Designing a minibinder for a bacterial DUF2007 domain-containing protein

The binder covers a stretch of this DUF2007 domain-containing protein made of one helix face and neighbouring loops and strands, where hydrophobic side chains lie among charged ones. All structures and effects described here are computed predictions and may not reflect real binding.

Target sequence: MNWRILAEDEQKVSEELVAVAVAYDDITAKLVQTYLIDHRVLTFTPEAPQVPLYPSIPQPIFIWVPLRKREEAVALLQELALNWAQEEAEEHA

Starting binder: MRLRRRRRAQRRELEEFLEEIMRELEEFEKMLEREIKKGGGGHNPPPSAEDVEDMFIDLFRRYRIEDPRQFDIATDLMLRAYLSFLRARRRLQ

The two are predicted to dock like this:
Amino acid sequence: MNWRILAEDEQKVSEELVAVAVAYDDITAKLVQTYLIDHRVLTFTPEAPQVPLYPSIPQPIFIWVPLRKREEAVALLQELALNWAQEEAEEHA
Amino acid sequence: MRLRRRRRAQRRELEEFLEEIMRELEEFEKMLEREIKKGGGGHNPPPSAEDVEDMFIDLFRRYRIEDPRQFDIATDLMLRAYLSFLRARRRLQ
Repeated sequence: MNWRILAEDEQKVSEELVAVAVAYDDITAKLVQTYLIDHRVLTFTPEAPQVPLYPSIPQPIFIWVPLRKREEAVALLQELALNWAQEEAEEHA
Repeated sequence: MRLRRRRRAQRRELEEFLEEIMRELEEFEKMLEREIKKGGGGHNPPPSAEDVEDMFIDLFRRYRIEDPRQFDIATDLMLRAYLSFLRARRRLQ
């Protein structure tokens, strides 16, 4: 998995939004965001750095949701993480 | 050949999605300006944060933007619209 749910002390709050997850590539970020949207949780990814200082280092993409939806979003992402891990185990079986 | 038409259709879907967001933003801004000029005594309250979230969710589900970069552009514009709306609503209270 190229993404993870943020720990509580990492979940920064700004302007009624909260960061709940981080992904390390655009495709993974979109998959996580699409899952949230399909379950009716709006999501945002504020601007990523325009010019990376270290192009070989993946840049984090923080996934934000409305603060009112924090608990719902985390529960949905926990389900997504379990489904993701189960699919990977089935590919190795 | 069909792959080229599919890519063109996706770009037109993003353009239509962005046009709808811009139109809704302009409409929301006009609504808020009228309420501010009235001194906040209007009989029809502006949309709630949940109403705006639902509208954006419905647009994302309708257009199904597949390209990750276009998806990031759409969510960044949507974030700006959402924050602008929240700030304007606070002025009416």

The binder's second helix lies along the target's Ile37, Arg40, Leu42 and Arg68, while its third runs from the target's Asp26 past Phe44 to Glu15. Every swap is made in the binder, on the best design so far, called the reference.

1. Problem: Binder Glu53 touches the target's Leu42 and Pro66 and pairs with its Arg68. Binder Arg61 sits near the target's Arg40, Leu79 meets its Phe44 and Pro46, and Leu83 grazes its Glu15 and Leu17. Does E53L+R61Y+L79I+L83H strengthen the hold? Solution: No, predicted binding gets much weaker. The binder has no reliable placement, so contacts cannot identify the cause.

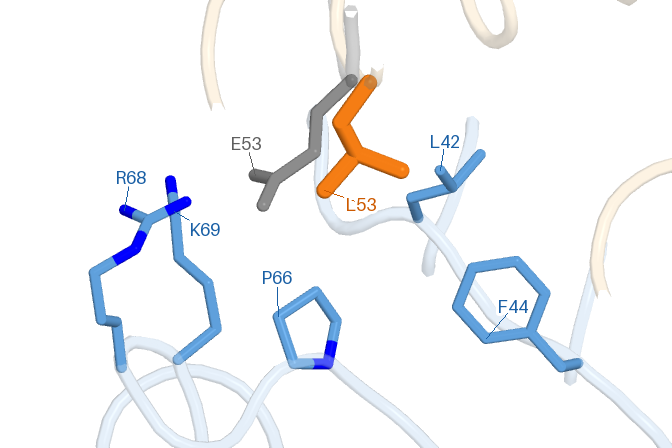
E53L, overlaid on the earlier pose near target Leu42, Pro66 and Arg68, with the old side chain gray, the new one orange and target residues blue. Only one of the repeated predictions is pictured each time, with dashes for its possible hydrogen bonds; the discussion ignores those that don't recur across predictions.

2. Problem: Binder Asp72 lies near another acid, the target's Asp26. How does D72K alter the interaction? Solution: The predicted interaction is enhanced, and this design becomes the reference. Lys72 forms a salt bridge with Asp26, probably turning repulsion into attraction. Binder Thr75 and Asp76 also gain hydrogen bonds to the target's backbone.

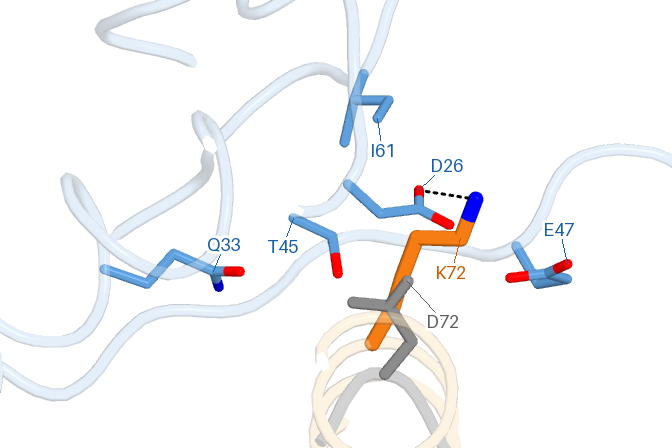
D72K with target Asp26, Gln33 and Glu47.

3. Problem: Binder Glu53 pairs with the target's Arg68, Phe71 rests against its Lys30, Gln33 and Ile37, and Leu83 and Arg87 meet its Glu15. Is E53P+F71L+L83M+R87K bad news for binding? Solution: Yes, predicted binding suffers badly, and no dependable pose emerges. Proline may disrupt the second helix, though the other swaps could contribute.

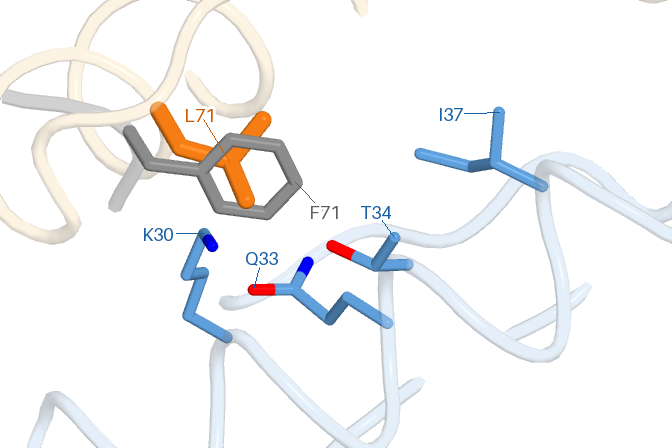
F71L with target Lys30, Gln33 and Ile37.

4. Problem: Binder Glu50 and Glu53 meet the target's Arg68, Arg61 engages its Ile37 and Asp38, and Leu83 touches its Glu15. Does E50D+E53D+R61K+L83E tighten the grip? Solution: No, predicted binding stays roughly where it was, and the reference stands. Both aspartates pair with the target's Arg68, and Asp50 also reaches its Lys69. This may offset Lys61 losing Asp38 and Glu83 losing Glu15.

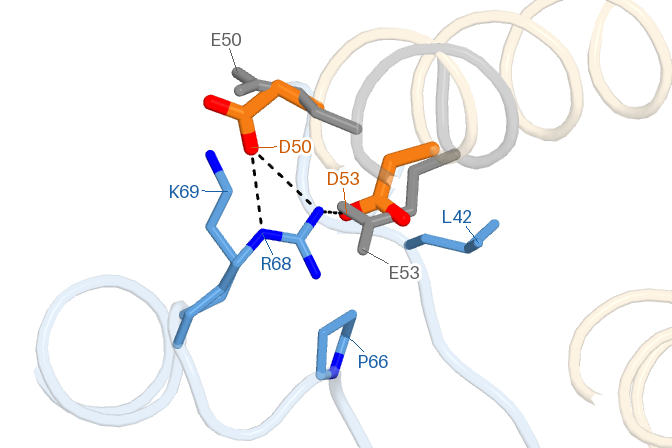
E50D+E53D with target Leu42, Arg68 and Lys69.

5. Problem: Binder Pro68 sits against the target's Asp26, Ile27 and Lys30, and Leu83 against its Glu15. What does P68L+L83M do to the interaction? Solution: It leaves the predicted interaction about the same, and neither swap is kept. Leu68 retains proline's partners and Met83 adds the target's Leu17, but binder Thr75 and Asp76 lose hydrogen bonds, perhaps cancelling any gain.

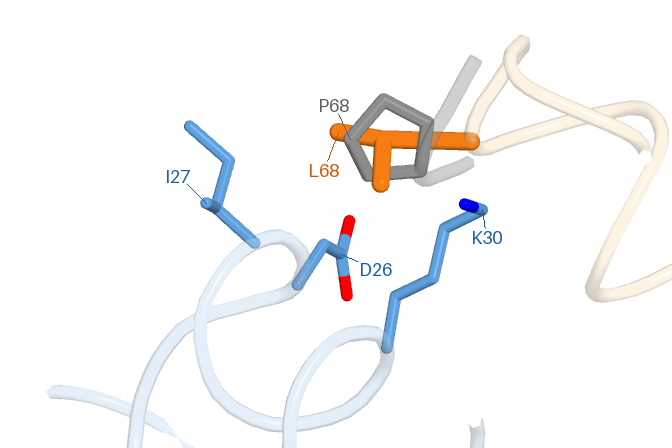
P68L with target Asp26, Ile27 and Lys30.

6. Problem: Binder Glu53 pairs with the target's Arg68, Ile57 covers its Arg40, Val41 and Leu42, Asp76 meets its Glu47, and Arg87 pairs with its Glu15. Does E53V+I57E+D76H+R87H hurt? Solution: Yes, predicted binding falls sharply, leaving the pose uncertain. Putting a charge against hydrophobic side chains while removing salt-bridge partners is a plausible cause.

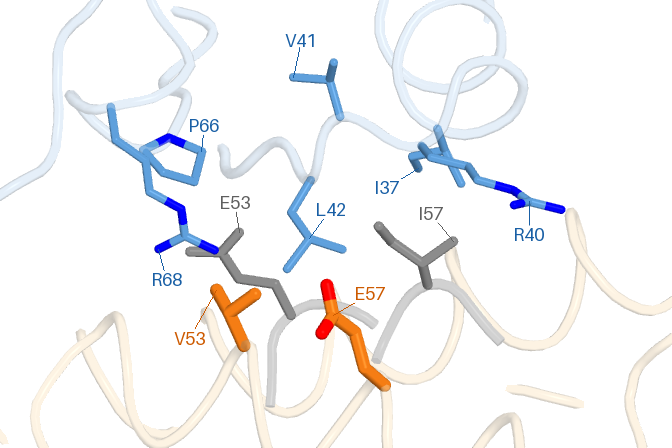
E53V+I57E with target Arg40, Val41, Leu42 and Arg68.

7. Problem: Binder Ile57 and Phe60 share the target's Leu42, and Phe60 also touches its Ile37. Binder Glu66 and Arg69 only skim the target. Does I57K+F60K+E66R+R69H strengthen the hold? Solution: No, predicted binding gets far weaker, with no convincing docked position. The lysines probably suit this greasy patch poorly, especially beside the target's positive Arg40.

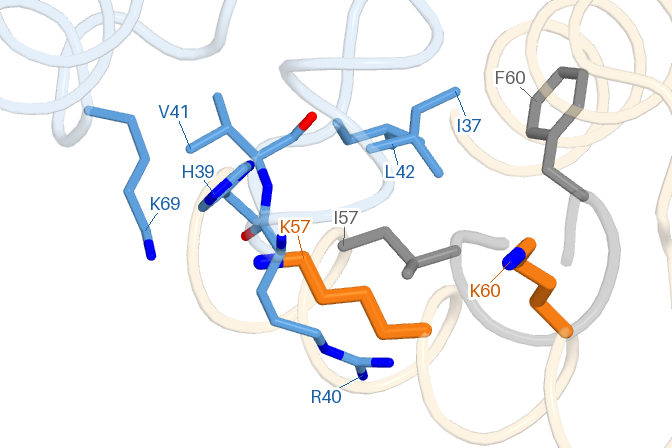
I57K+F60K, overlaid on the earlier pose near target Ile37, Arg40 and Leu42.

8. Problem: Binder Ile57 spans the target's Arg40, Val41 and Leu42, while Ile65 brushes its Lys30. How does I57T+I65V change the interaction? Solution: The predicted interaction is diminished. Thr57 keeps only Arg40, Val65 still just brushes Lys30, and binder Lys72 loses its salt bridge. The smaller, polar threonine likely leaves the hydrophobic patch underfilled.

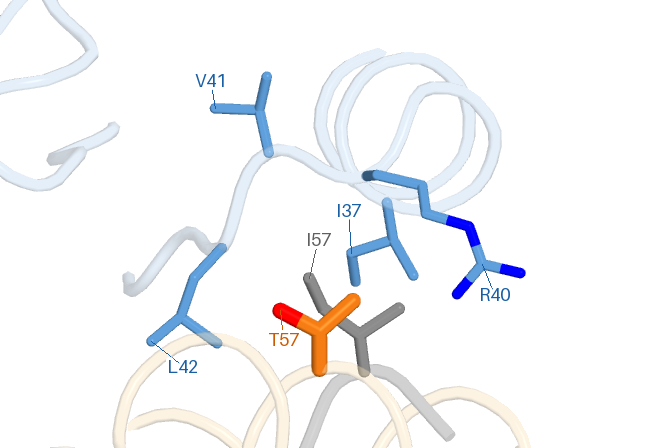
I57T with target Arg40, Val41 and Leu42.

9. Problem: Binder Glu66 grazes the target's Lys30, Pro68 touches its Asp26, Ile27 and Lys30, Thr75 hydrogen-bonds to its Thr45, and Leu79 meets its Phe44 and Pro46. Is E66K+P68L+T75N+L79F bad news? Solution: No, predicted binding rises, and all four swaps enter the reference. Asn75 adds a hydrogen bond to the target's Gln33, and the larger Phe79 extends to its Leu17. Lys66 and Leu68 keep their predecessors' contacts. The added reach may explain the gain despite some losses elsewhere, but no swap is isolated.

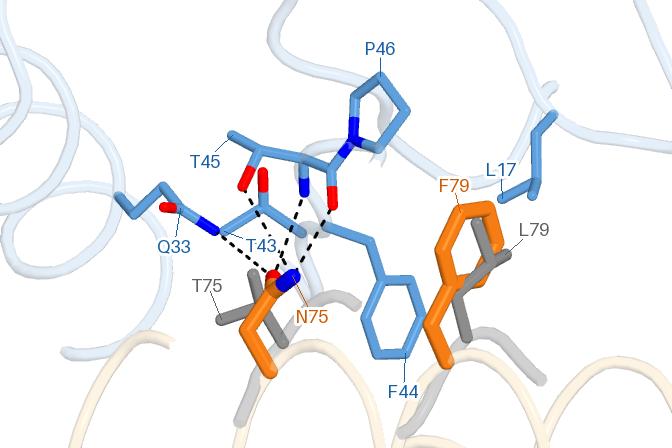
T75N+L79F with target Leu17, Gln33, Phe44 and Thr45.

10. Problem: Binder Ile65 and Met78 now make only glancing contact, with the target's Lys30 and Phe44 respectively. Does I65L+M78I improve the hold? Solution: Yes, it strengthens predicted binding and becomes the reference. Ile78 settles against Phe44, while Leu65 has no lasting target contact. Binder Arg61 gains a salt bridge to the target's Asp38, and Lys66 a backbone hydrogen bond to its Lys30. A snugger fit on Phe44 or a shifted binder loop could be responsible.

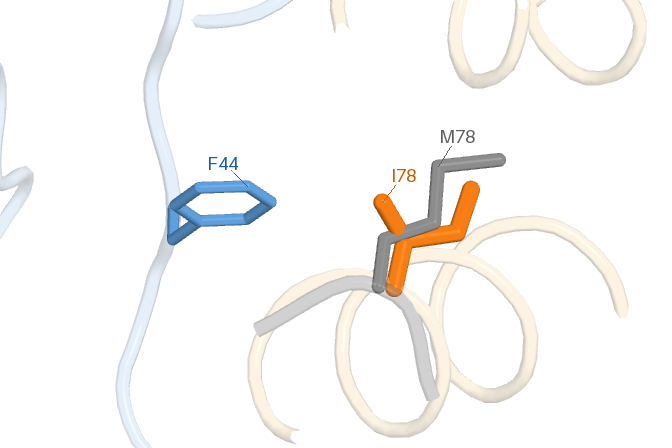
M78I with target Phe44.

11. Problem: Binder Phe56, Ile78 and Tyr82 together cover the target's Leu42 and Phe44, and Leu86 skims its Glu15 and Glu16. How does F56I+I78L+Y82V+L86N affect the interaction? Solution: The predicted interaction is greatly diminished. Ile56 keeps Leu42 and Asn86 remains peripheral, but Val82 loses Leu42, Leu78 scarcely reaches Phe44, and binder Phe60 leaves Phe44. Thinner hydrophobic coverage is the likely cost.

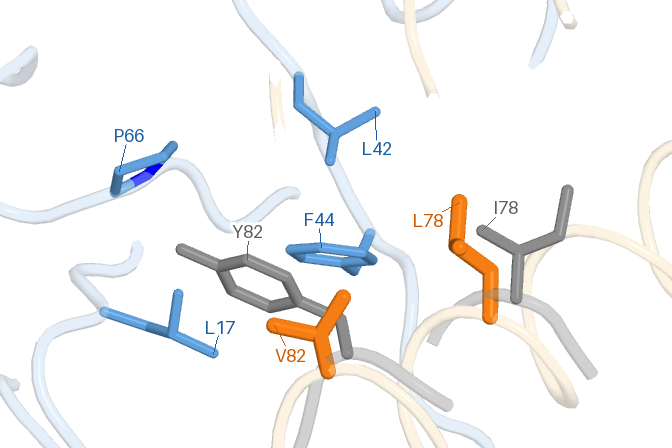
I78L+Y82V with target Leu42 and Phe44.

12. Problem: Binder Ile57 covers the target's Arg40, Val41 and Leu42, Asp58 and Arg61 pair with its Arg40 and Asp38 respectively, and Asn75 bonds to its Gln33 and Thr45. Is I57Y+D58Q+R61K+N75W harmful? Solution: Yes, predicted binding suffers heavily. Gln58 and Lys61 lose touch with the target. Tyr57 and Trp75 both reach its Ile37, and Trp75 bonds to its Thr43 backbone, but this apparently cannot replace the lost salt bridges and other contacts.

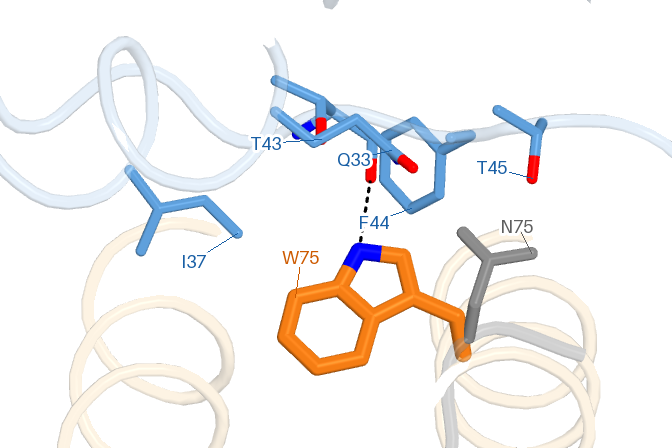
N75W with target Gln33, Ile37, Thr43 and Thr45.

13. Problem: Binder Glu53 touches the target's Pro66 and pairs with its Arg68. Does E53M strengthen the hold? Solution: No, predicted binding barely moves, so Glu53 stays. Met53 lies against the target's Pro66, Arg68 and Lys69, suggesting that a flexible nonpolar chain can stand in for this salt bridge.

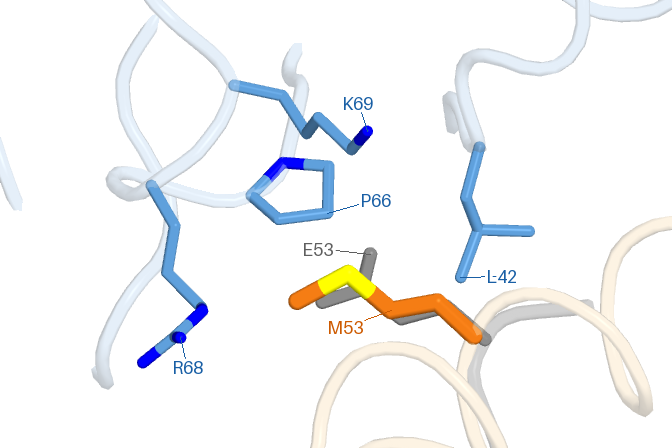
E53M with target Pro66, Arg68 and Lys69.

14. Problem: Binder Asp54 and Ile57 meet the target's Arg40, Phe71 touches its Lys30 and Gln33, and Phe79 covers its Leu17, Phe44 and Thr45. How does D54E+I57M+F71L+F79L alter the interaction? Solution: The predicted interaction is sharply diminished. Glu54 keeps its salt bridge and Met57 adds the target's Ile37, but Leu71 loses Gln33 and Leu79 loses Leu17 and Thr45. Removing the rings may loosen the fit, and binder Asp58 and Arg61 also lose their salt bridges.

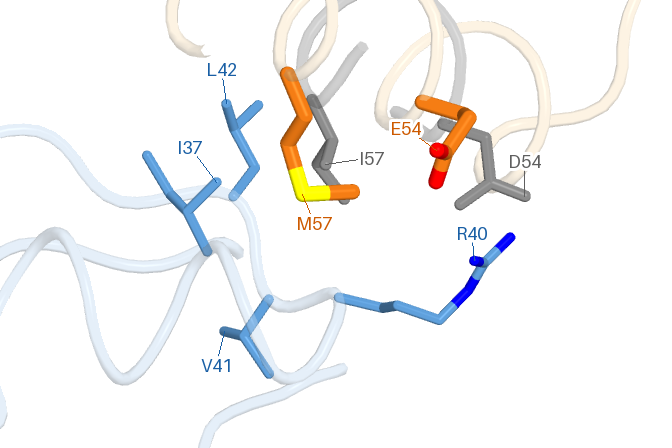
D54E+I57M with target Ile37, Arg40 and Leu42.

15. Problem: Binder Arg61 touches the target's Ile37 and pairs with its Asp38, but sits near its positive Arg40. Is R61W bad news? Solution: No, it is predicted to be neutral, and Arg61 stays. Trp61 retains Ile37 and hydrogen-bonds to Asp38. Relief from repulsion may balance the salt bridges lost here and at binder Arg64.

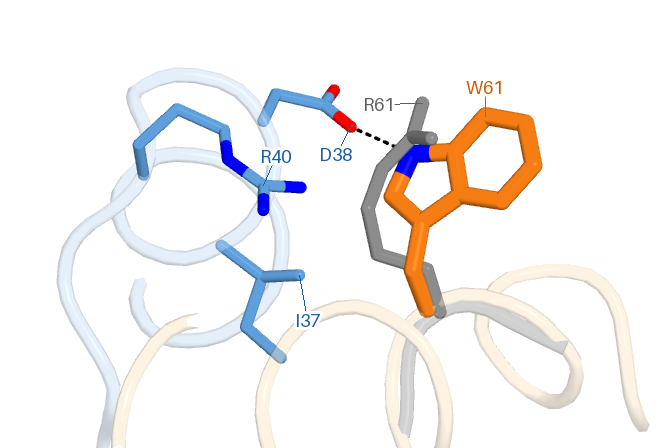
R61W with target Ile37, Asp38 and Arg40.

16. Problem: Binder Glu53 pairs with the target's Arg68, Phe79 covers its Leu17 and Phe44, Leu83 touches its Glu15, and Arg90 grazes its Glu16. Does E53L+F79E+L83V+R90E tighten the grip? Solution: No, predicted binding gets much weaker. None of the new side chains holds a stable contact. Glutamate is probably a poor match both for the hydrophobic site at binder position 79 and for the acidic edge near position 90.

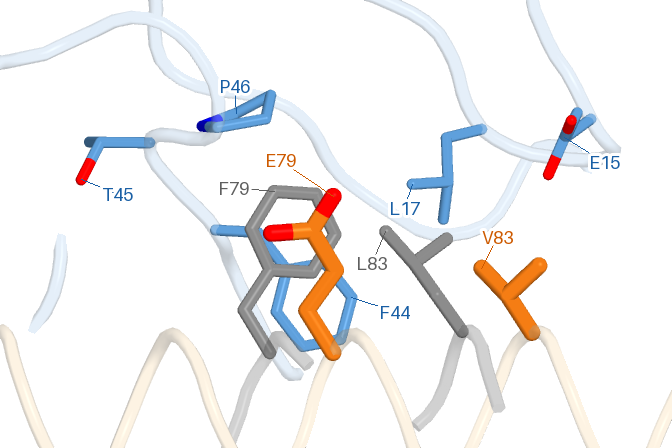
F79E+L83V with target Glu15, Leu17 and Phe44.

17. Problem: Binder Arg61 engages the target's Ile37 and Asp38, and Tyr82 lies across its Leu42 and Phe44. What does R61A+Y82K do to the interaction? Solution: The predicted interaction is greatly reduced. Ala61 loses its partners, and Lys82 keeps only Phe44. Alanine seems too short and lysine a poor substitute for a broad ring, though their effects cannot be separated.

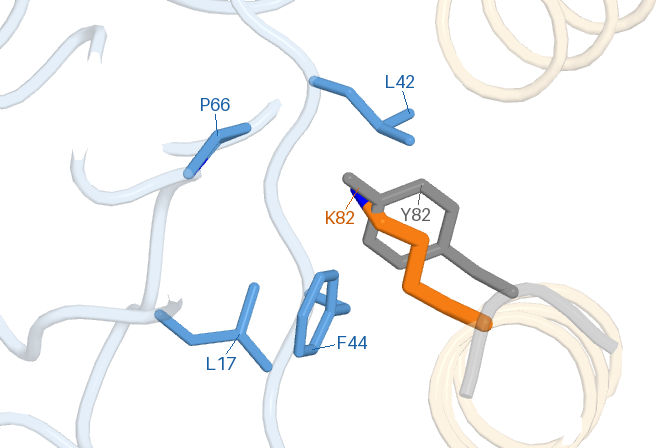
Y82K with target Leu42 and Phe44.

18. Problem: Binder Phe56 rests on the target's Leu42, and Ile78 on its Phe44. Does F56L+I78V hurt? Solution: Yes, predicted binding drops steeply. Both smaller residues keep their partners, so their own contacts do not explain it. A subtle shift may be involved, since binder Phe60 leaves Phe44 and the backbone bonds to the target's Lys30 rearrange.

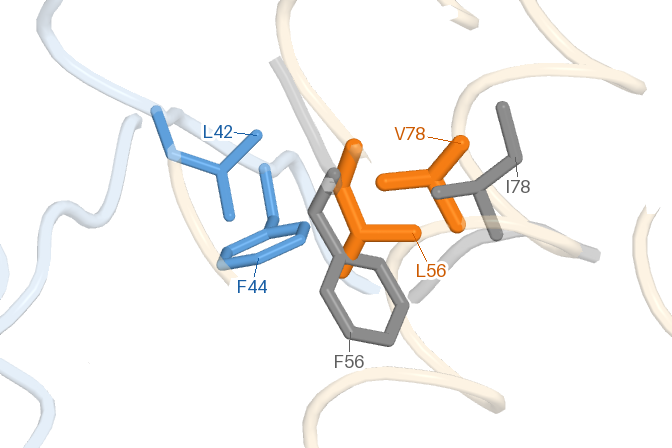
F56L+I78V with target Leu42 and Phe44.

19. Problem: Binder Glu53 pairs with the target's Arg68, Lys66 bonds through its backbone to the target's Lys30, Asn75 bonds to its Gln33 and Thr45, and Phe79 covers its Leu17 and Phe44. Does E53I+K66S+N75F+F79L strengthen the hold? Solution: No, predicted binding gets far weaker, and no trustworthy pose is found. Phenylalanine cannot make asparagine's side-chain hydrogen bonds, which may be part of the reason.

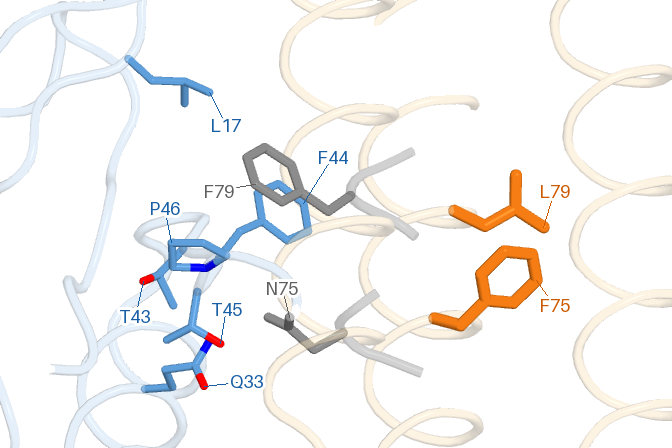
N75F+F79L, overlaid on the earlier pose near target Leu17, Gln33, Phe44 and Thr45.

The best overall is design 10, which carries I65L+E66K+P68L+D72K+T75N+M78I+L79F. It is predicted to bind far better than the starting design, with a confidently modelled interface.

Final binder: MRLRRRRRAQRRELEEFLEEIMRELEEFEKMLEREIKKGGGGHNPPPSAEDVEDMFIDLFRRYRLKDLRQFKIANDLIFRAYLSFLRARRRLQ

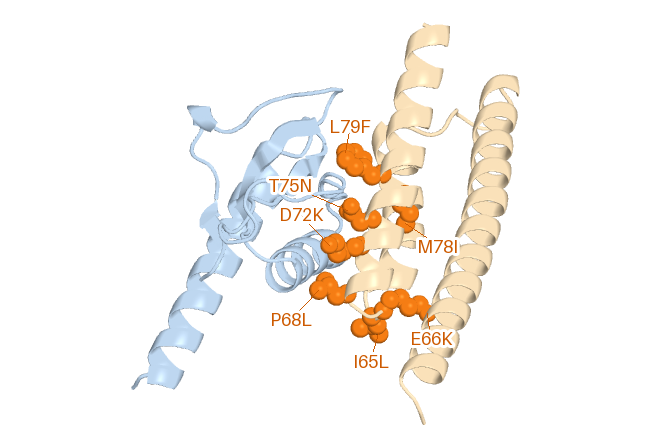
The final complex, with the target pale blue, the binder pale orange and side chains that differ from the start as orange spheres.

The predictions favor thorough hydrophobic coverage of the target's Leu17, Ile37, Leu42 and Phe44, supplied by binder Phe56, Ile57, Phe60, Ile78, Phe79 and Tyr82, with Phe71 against the target's Lys30 and Gln33. They also favor a compact hydrogen-bonding side chain, Asn75, between the target's Gln33 and Thr45.

Around this core, the favored charges complement the target. Binder Lys72 opposite the target's Asp26 is the only gain traced to a single swap. The best design also sets acids at positions 50, 53, 54 and 58 against the target's Arg68 and Arg40, and arginines at 61, 64, 80 and 87 against its Asp38, Glu47 and Glu15. Binder positions 53 and 61 tolerate methionine and tryptophan respectively, which maintain contact.

The predictions argue against charged or smaller side chains in the hydrophobic core, bulky rings at binder position 75, and proline within the second helix, although each of these was tried only alongside other swaps.